# Fitting a minibinder to a Rotaria poly [ADP-ribose] polymerase

How do you cover a greasy patch of protein when charged side chains crowd its rim? Burying nonpolar surface is usually rewarding, but stripping water from a polar group is costly unless it finds a new partner. That is the problem this site on a poly [ADP-ribose] polymerase from Rotaria poses for a 69-residue minibinder.

Target sequence: MSGRCSQIIKIERIQNERWYIQYSAHKKDFRQRLGTDTEKCLYHGCPDDAANSIIDSCFDRNYAGQHGTLYGYGVYFSSNAAYSHDYTSTNTRGERCMFVVRVLIGKATPGNGKMKTRPVGYDSTTGENHIFVVYHDAQAYAEYLITYK

Starting binder: MSDTYELKDGSRIIMRFDEGEFKKSYKKGDEETEIEESELSNFESYGETKERVERMKRVYRVFKKQLNQ

Predicted complex (target, then binder):
Amino acid sequence: MSGRCSQIIKIERIQNERWYIQYSAHKKDFRQRLGTDTEKCLYHGCPDDAANSIIDSCFDRNYAGQHGTLYGYGVYFSSNAAYSHDYTSTNTRGERCMFVVRVLIGKATPGNGKMKTRPVGYDSTTGENHIFVVYHDAQAYAEYLITYK
Amino acid sequence: MSDTYELKDGSRIIMRFDEGEFKKSYKKGDEETEIEESELSNFESYGETKERVERMKRVYRVFKKQLNQ
């Protein structure tokens, strides 16, 4: 089998009212400032223990740098699930975790490894045409959790 | 952690994707009954509930396609 997923165990919608309210306010601000909607639906793969933290606290700034820093010291998302799969690990039951995330891209610029904070005048940084890096609390909202093998 | 839509009378429509199948049920008090997709139109929140069902189905399809390419 050439695929990375033999079985989807479950898909769960994450309900975190506190973070959703903050995300929604941020989304409205982005739309007003930019004149358009820049939200993308992206993936974030992580180890099992990080998944519990994300469910509780979403992608707060303490999470920055967890998936590398090649395109900046922020939180990394990808439009390519196969790419995000490489950041997952199996739990004791052989299951992996993948988040489906709403992300406010805003004004983007190519990222690099020297970007310790958000580049002035931009809301996100990018890499390899499928990687998006954000730097602000409530700029991403974890909508679904996929448990799979 | 399934998706849950609470109706005005306190009952709930529960939506989950389990073992390759999308399942829906109606729960009121301690009673939970599996429902068919055609029965969704019987509920006061049909439009919103249908949207959540369709979004979850898309998440399944897109994710599986991307990982098995």

Every structure and binding effect here is computed, and none is measured. A script picks the mutations, and each mutant is compared with the parent sequence, meaning the best design so far.

## Along the second helix

The binder's second helix initially supplies most of the contact, laying Met56, Val59, Tyr60, Phe63 and Leu67 across the target.

Is the Phe17Leu/Leu67Met mutant predicted to bind worse than the parent sequence?

Result: No, about the same, so neither mutation is kept. Met67 retains most of leucine's neighbours, including target Cys5, His85 and Tyr148, though it loses a backbone hydrogen bond to target Arg4. Binder residue 17 trades target Ile11 for Ile8. Both swaps stay nonpolar, which may explain the tolerance.

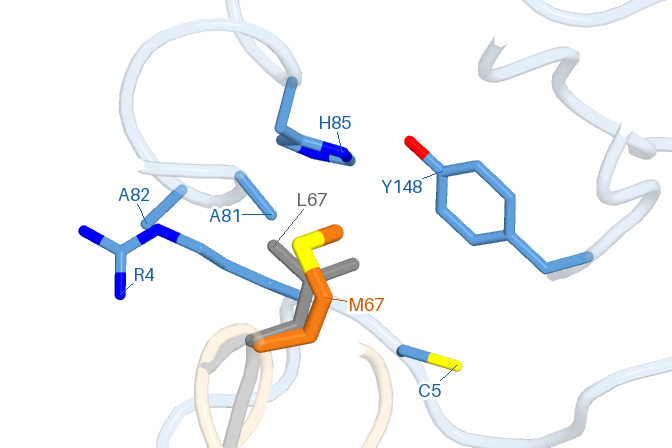
Leu67Met beside target Cys5, His85 and Tyr148, with the old side chain gray, the new one orange and target residues blue. These views use one predicted model apiece and draw its polar contacts as dashes; some don't hold up in repeat predictions, and the text doesn't count them.

Is predicted binding gained or reduced with Phe17Trp, Gln66Glu and Leu67Arg?

Result: Reduced, and the parent stays. The complex cannot be placed reliably, so the new contacts are unknown. Charges now replace neutral groups that lay against target Tyr43, Ala81 and Tyr148, a plausible cost, but the larger tryptophan could also contribute.

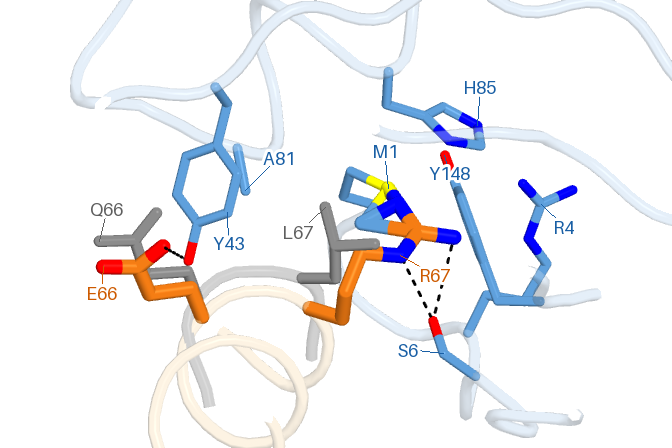
Leu67Arg and Gln66Glu near target Arg4, Tyr43, His85 and Tyr148.

Is Val59Ile/Leu67Gln a predicted improvement over the parent sequence?

Result: No, it is on par and is not adopted. Like valine, Ile59 touches target Ile11, Tyr144 and Ile146. Gln67 hydrogen-bonds to target His85, Tyr148 and the Ala82 backbone, perhaps repaying the cost of burying its amide.

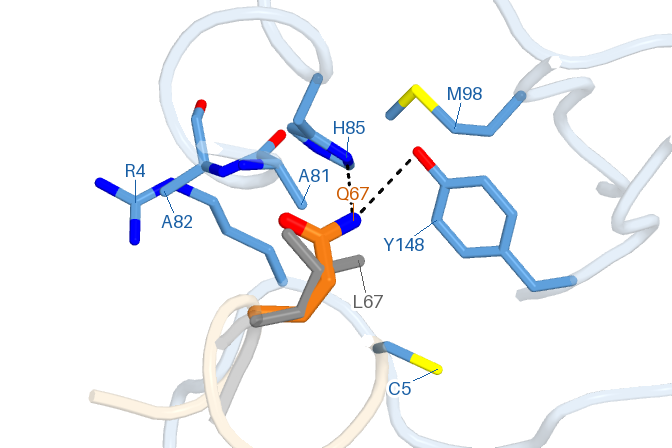
Leu67Gln among target Ala82, His85 and Tyr148.

Do Arg52Phe and Arg55Leu hurt modelled binding?

Result: Yes, they hurt, and both are dropped. No dependable binding mode emerges. The parent's arginines sit near positive charges, target Arg13 and Arg102, but binder Arg55 also forms a salt bridge with target Glu143. Two greasy replacements may simply suit this polar rim poorly.

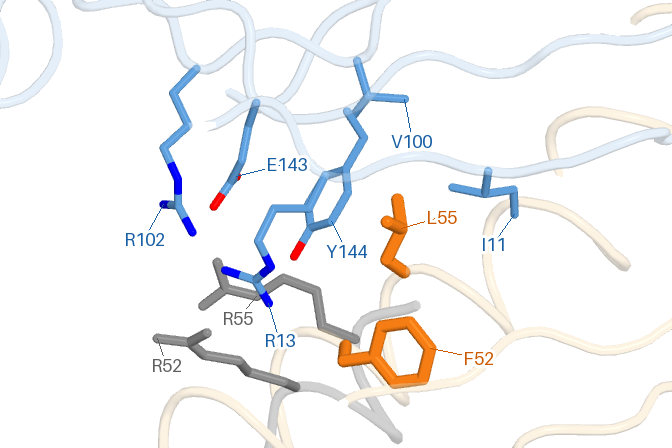
Arg55Leu and Arg52Phe near target Arg13, Arg102, Glu143 and Tyr144.

Relative to the parent sequence, is Met1Ile/Arg55His predicted to bind more tightly or more loosely?

Result: Neither; it matches the parent, which stays. His55 gives up both the salt bridge to target Glu143 and the unfavourable approach to Arg102, and hydrogen-bonds to Tyr144 instead. Binder residue 1 moves from target Glu12 to Ile8. The salt bridge appears dispensable.

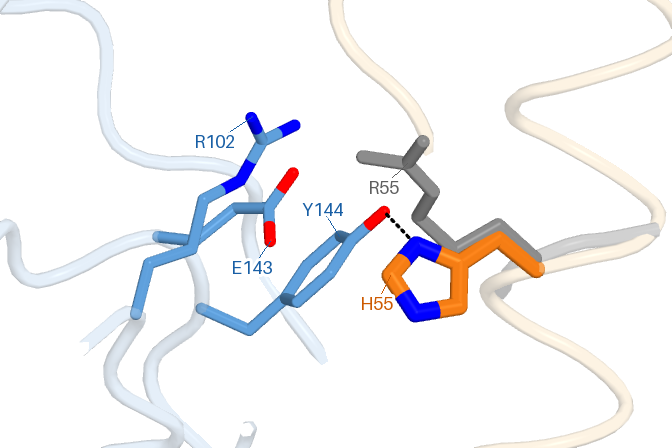
Arg55His beside target Arg102, Glu143 and Tyr144.

What is the predicted verdict on Phe63Trp with Lys64Ala?

Result: Unfavourable; binding goes down and the pair is discarded. Binder Phe63 fills a pocket lined by target Ile8, Tyr43, Ala81, Met98, Ile146 and Tyr148, while Lys64 only grazes Ile8. The mutant's placement is uncertain, but an oversized tryptophan is a reasonable suspect.

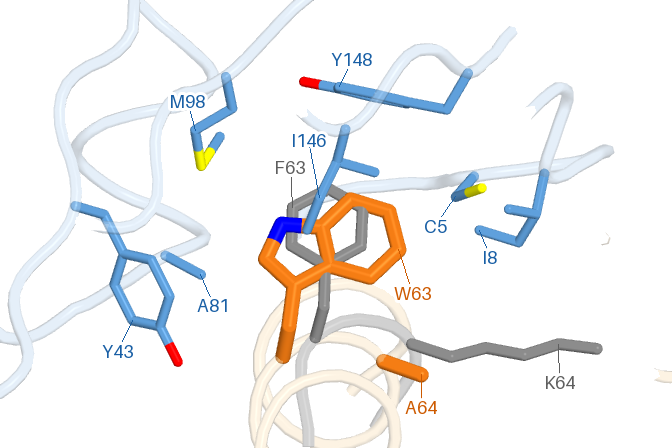
Phe63Trp and Lys64Ala near target Ile8, Tyr43, Met98 and Tyr148.

## The helix and its neighbouring strand

Is the Arg52Asn/Gln66Met mutant predicted to bind worse than the parent sequence?

Result: No, it binds far better and becomes the new parent. Asn52 rests against target Arg13 without the former charge repulsion. Met66 exchanges hydrogen bonds to the target backbone for packing against Tyr43, Asn80 and Ala81. The binder also shifts: its Ser11 now hydrogen-bonds to target Gln15, and its Arg12 meets target Glu12. Either mutation, or both, could drive this recruitment of the first strand.

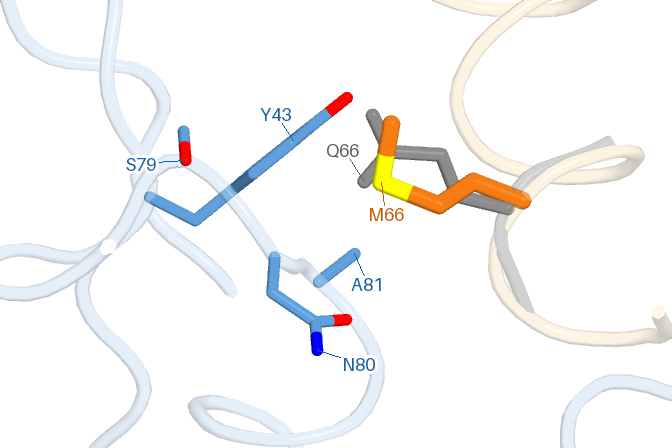
Gln66Met beside target Tyr43, Ser79, Asn80 and Ala81.

Is computed binding gained or reduced with Arg12Lys, Glu48Met and Met56Pro?

Result: Greatly reduced, so the parent stands. Lys12 loses arginine's salt bridge to target Glu12, and residue 48 loses a faint touch on target Arg13. Met56 spanned target Ile11, Glu12, Arg13 and Tyr144, whereas proline reaches only Tyr144 and may distort the helix. The binder moves, breaking backbone bonds to target Arg13 and Gln15.

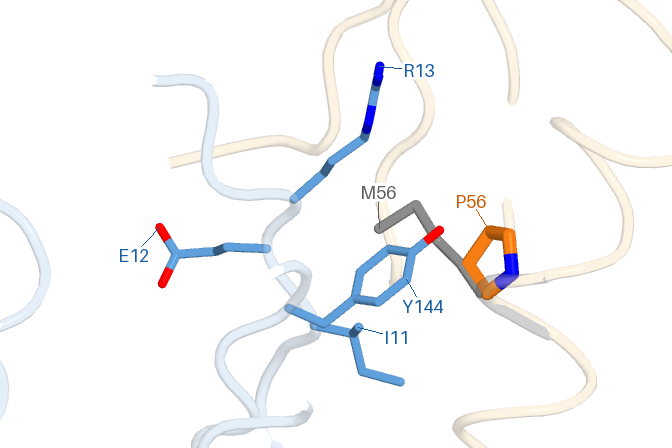
Met56Pro near target Ile11, Glu12, Arg13 and Tyr144.

Is Ser2Ile/Met15Gln/Ser45Ala a predicted improvement over the parent sequence?

Result: No, it is a large step backward and is rejected. Binder residue 15 loses its backbone pairing with target Ile11, and the shifted strand also releases target Gln15. Ile2 merely brushes the target, and residue 45 stays out of contact. Why these side chains disturb backbone pairing is unclear.

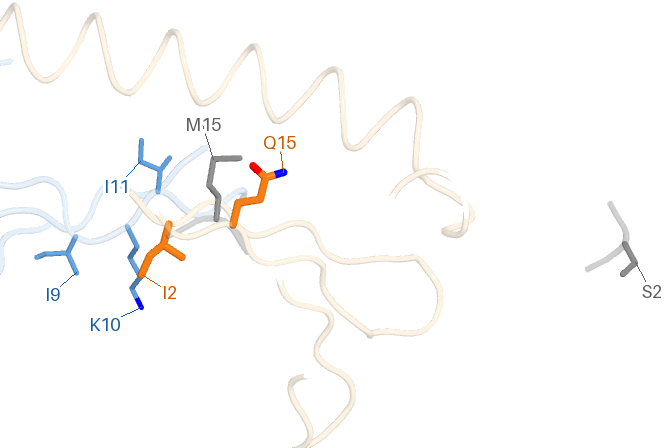
Ser2Ile and Met15Gln near target Ile9, Lys10 and Ile11, with the old binder laid onto the new pose.

Do Arg16Gln and Tyr60Phe hurt predicted binding?

Result: Yes, badly, and neither is kept. Binder Arg16 lay against the similarly charged target Lys10, and Tyr60 covered target Ile8 and Ile11. Removing a repulsion and a hydroxyl sounds mild, yet no credible complex remains. The old contacts do not explain the loss.

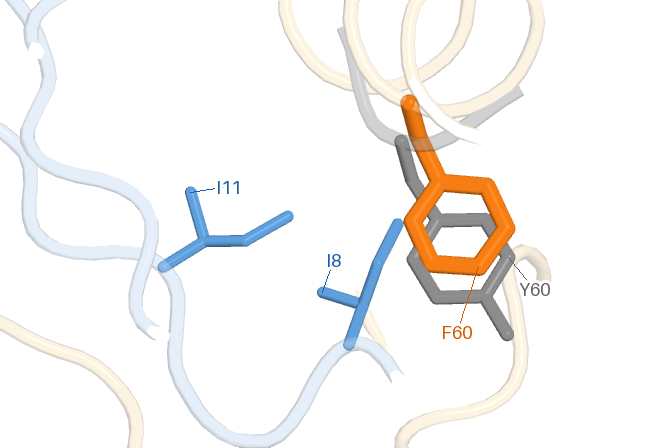
Tyr60Phe beside target Ile8 and Ile11.

## The connecting loop and the central patch

Is Glu44Gln/Ser45Arg/Val59Leu expected to be a tighter or looser binder than the parent sequence?

Result: Tighter, and all three mutations carry forward. Binder residues 44 and 45 previously had no lasting target contact. Now Gln44 skims target Arg13 and Gln15, and the Arg45 backbone hydrogen-bonds to both. Leu59 keeps target Ile11 and Tyr144 while exchanging Ile146 for Val100. Binder Lys64 also engages target Cys5 and Ser6, although Phe63 and Met66 leave target Ala81. No single mutation can claim the gain.

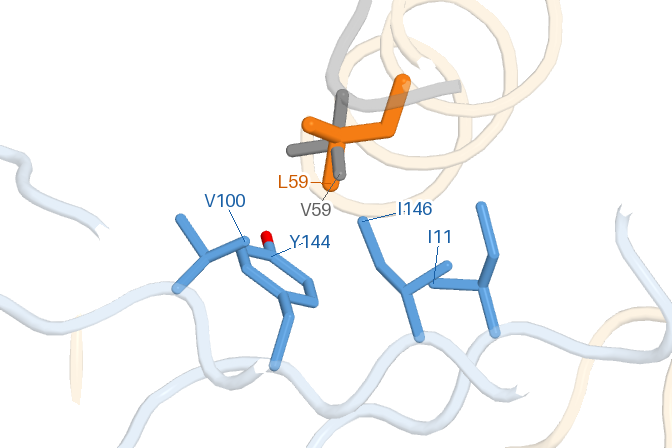
Val59Leu among target Ile11, Val100, Tyr144 and Ile146.

What is the computed verdict on Arg16Gln with Phe63Tyr?

Result: Strongly unfavourable; the parent stays. There is no trustworthy pose to inspect. Tyrosine might bury an unpartnered hydroxyl near target Met98 and Ile146, but Arg16Gln, beside target Lys10, has now appeared in two large losses and is equally suspect.

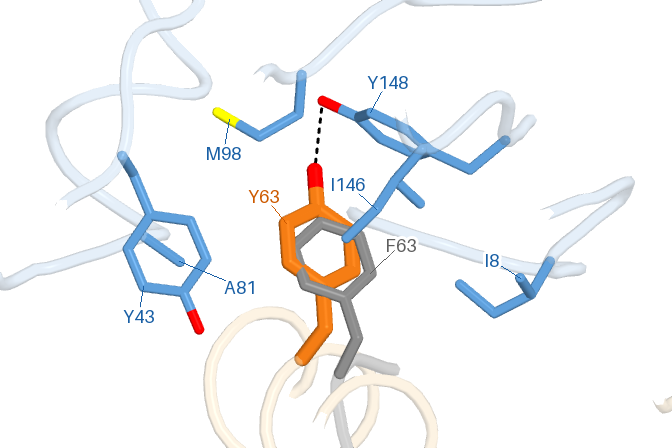
Phe63Tyr among target Ile8, Tyr43, Met98, Ile146 and Tyr148.

Is the Lys64Ile/Leu67Ala mutant predicted to bind worse than the parent sequence?

Result: Yes, far worse, and it is set aside. Ile64 touches target Ile8 but cannot reproduce lysine's hydrogen bond to the Ser6 backbone. Ala67 falls short of target His85 and Tyr148 and only grazes leucine's other neighbours. Together they probably loosen the end of the helix.

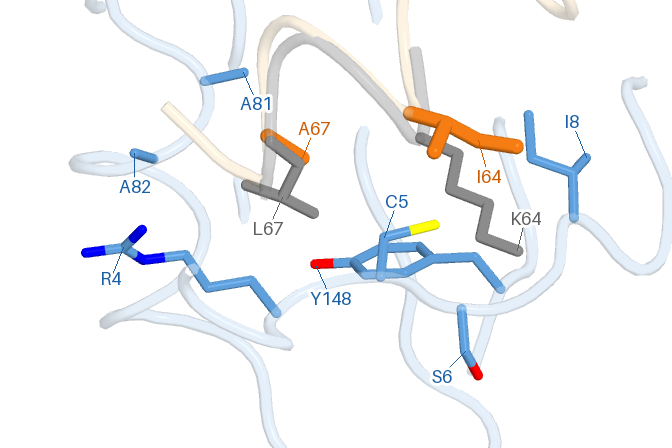
Leu67Ala and Lys64Ile near target Cys5, Ser6, Ile8 and Tyr148.

Is modelled binding gained or reduced with Asp9Gln and Leu59Phe?

Result: Sharply reduced, so both are dropped. Binder Asp9 had hydrogen-bonded to the backbone of target Glu17. A phenyl ring may also crowd the space by target Ile11, Val100 and Tyr144, which accepts valine, isoleucine and leucine. With the pose unresolved, both explanations remain tentative.

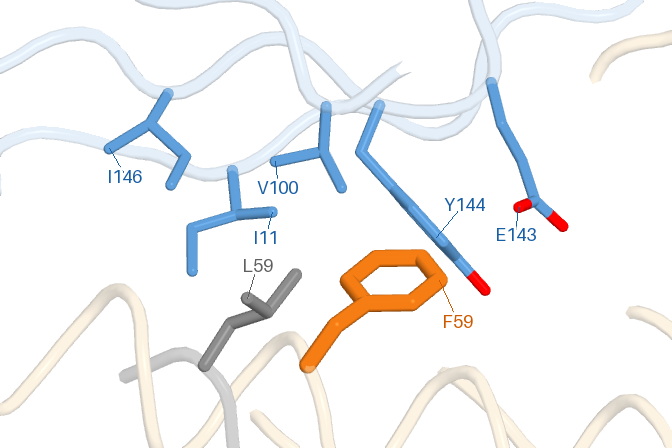
Leu59Phe near target Ile11, Val100 and Tyr144, with the mutant laid onto the earlier design's pose.

## The helix tip and the aromatic contacts

Is Arg45Glu/Leu67Asn a predicted improvement over the parent sequence?

Result: No, it is a major step backward and is not kept. Glu45 no longer holds the loop against target Arg13 and Gln15. Asn67 contacts only target Cys5, apparently too short to reach His85 and Tyr148 as glutamine did.

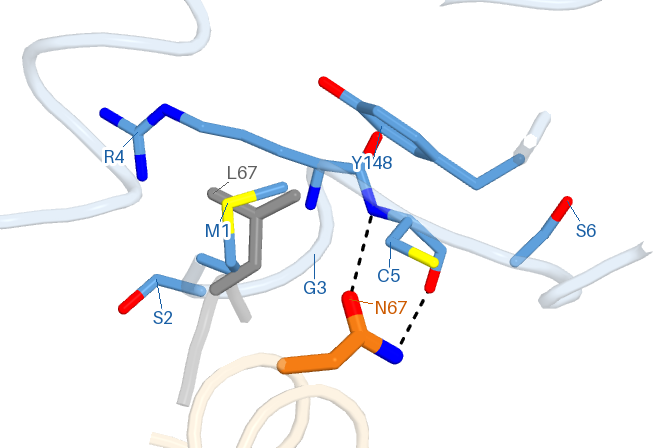
Leu67Asn near target Arg4, Cys5, Ser6 and Tyr148.

Do Asp9Gln, Met15Gln and Phe63Tyr hurt computed binding?

Result: Yes, severely, and the parent remains. Gln9 leaves target Glu17 for Arg18 and Asp56, and some hydrogen bonds to target Gln15 disappear. Yet binder Gln15 keeps its backbone pairing with target Ile11, and Tyr63 retains phenylalanine's neighbours. These modest changes hardly explain so large a drop, though a buried hydroxyl could carry a hidden cost.

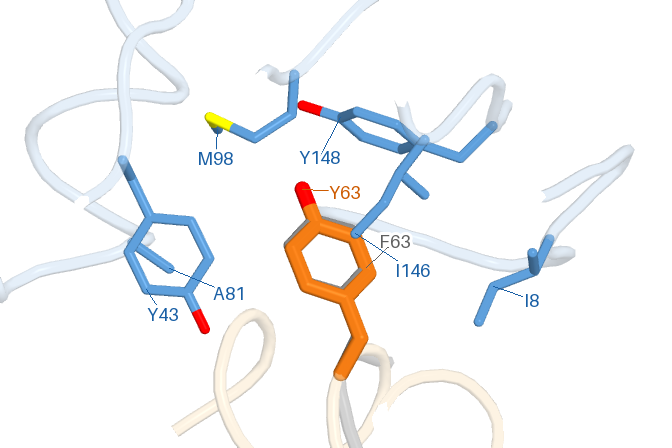
Phe63Tyr surrounded by target Ile8, Tyr43, Met98, Ile146 and Tyr148.

Relative to the parent sequence, is Phe43Gln/Met56Ala/Phe63Met a tighter or looser binder in the prediction?

Result: Looser, so it is passed over. Binder residue 43 loses its backbone bond to target Gln15, Ala56 scarcely reaches target Ile11 and Tyr144, and Met63 misses target Ile8 and Tyr148. New contacts from binder Leu7 and Phe17 do not seem to offset the thinner packing.

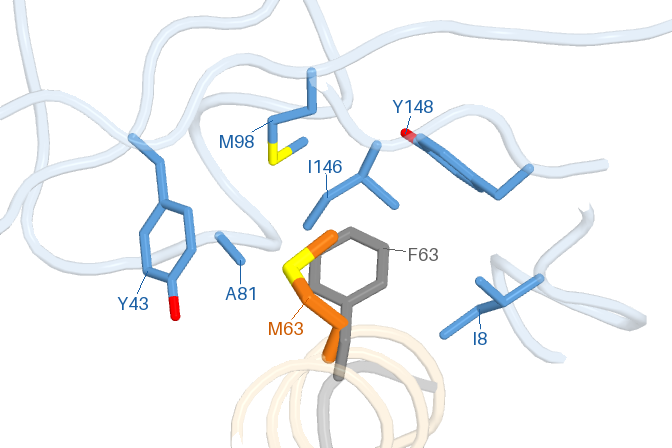
Phe63Met with target Ile8, Tyr43, Met98, Ile146 and Tyr148.

What is the predicted verdict on Phe43Gln with Tyr60Asn?

Result: Very unfavourable; binding falls steeply and the parent stays. Binder residue 43 again disengages. Asn60 loses tyrosine's hydrogen bond to the target Ile8 backbone and makes only glancing contact with Ile8 and Ile11. The binder's Arg12 salt bridge to target Glu12 also goes, suggesting that helix and strand support each other.

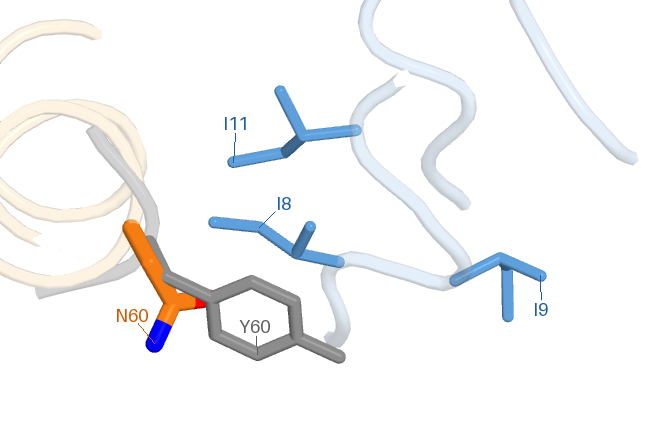
Tyr60Asn beside target Ile8, Ile9 and Ile11.

## What this target wants

The best design carries Glu44Gln, Ser45Arg, Arg52Asn, Val59Leu and Gln66Met. It is predicted to bind far better than the start, with a confidently modelled interface.

Final binder: MSDTYELKDGSRIIMRFDEGEFKKSYKKGDEETEIEESELSNFQRYGETKENVERMKRLYRVFKKMLNQ

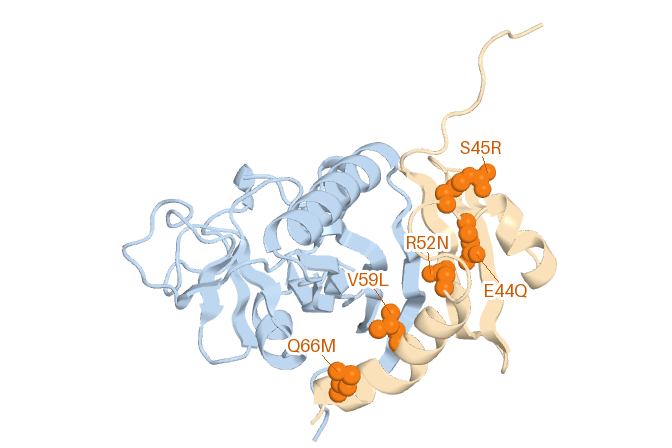
The whole final complex, with the target pale blue, the binder pale orange and side chains that differ from the start as orange spheres.

The mutations all came in groups, so preferences at single positions are inferences. The predictions favour a well-filled, largely nonpolar helix face: binder Met56 and a branched aliphatic residue at 59 over target Ile11 and Tyr144, Tyr60 over target Ile8, and Phe63 in the pocket by target Met98 and Ile146. Position 67 seems to need enough reach for target His85 and Tyr148, which leucine, methionine and glutamine provide. Nearby, binder Lys64 bonds to the target Ser6 backbone and Met66 touches target Tyr43.

Along the rim, they favour neutral, polar Asn52 beside target Arg13, binder Arg12 opposite target Glu12, and backbone pairing between the binder's first strand and target Ile11, Arg13 and Gln15. The loop around binder Arg45 adds further backbone hydrogen bonds.

The predictions argue against replacing Phe63 or Tyr60, shrinking residues 56 or 67, putting proline in the helix or a ring at 59, and introducing charges at 66 and 67 or greasy residues at 52 and 55 together. Glutamine at binder positions 9, 15, 16 and 43 also appears only in mutants predicted to bind worse.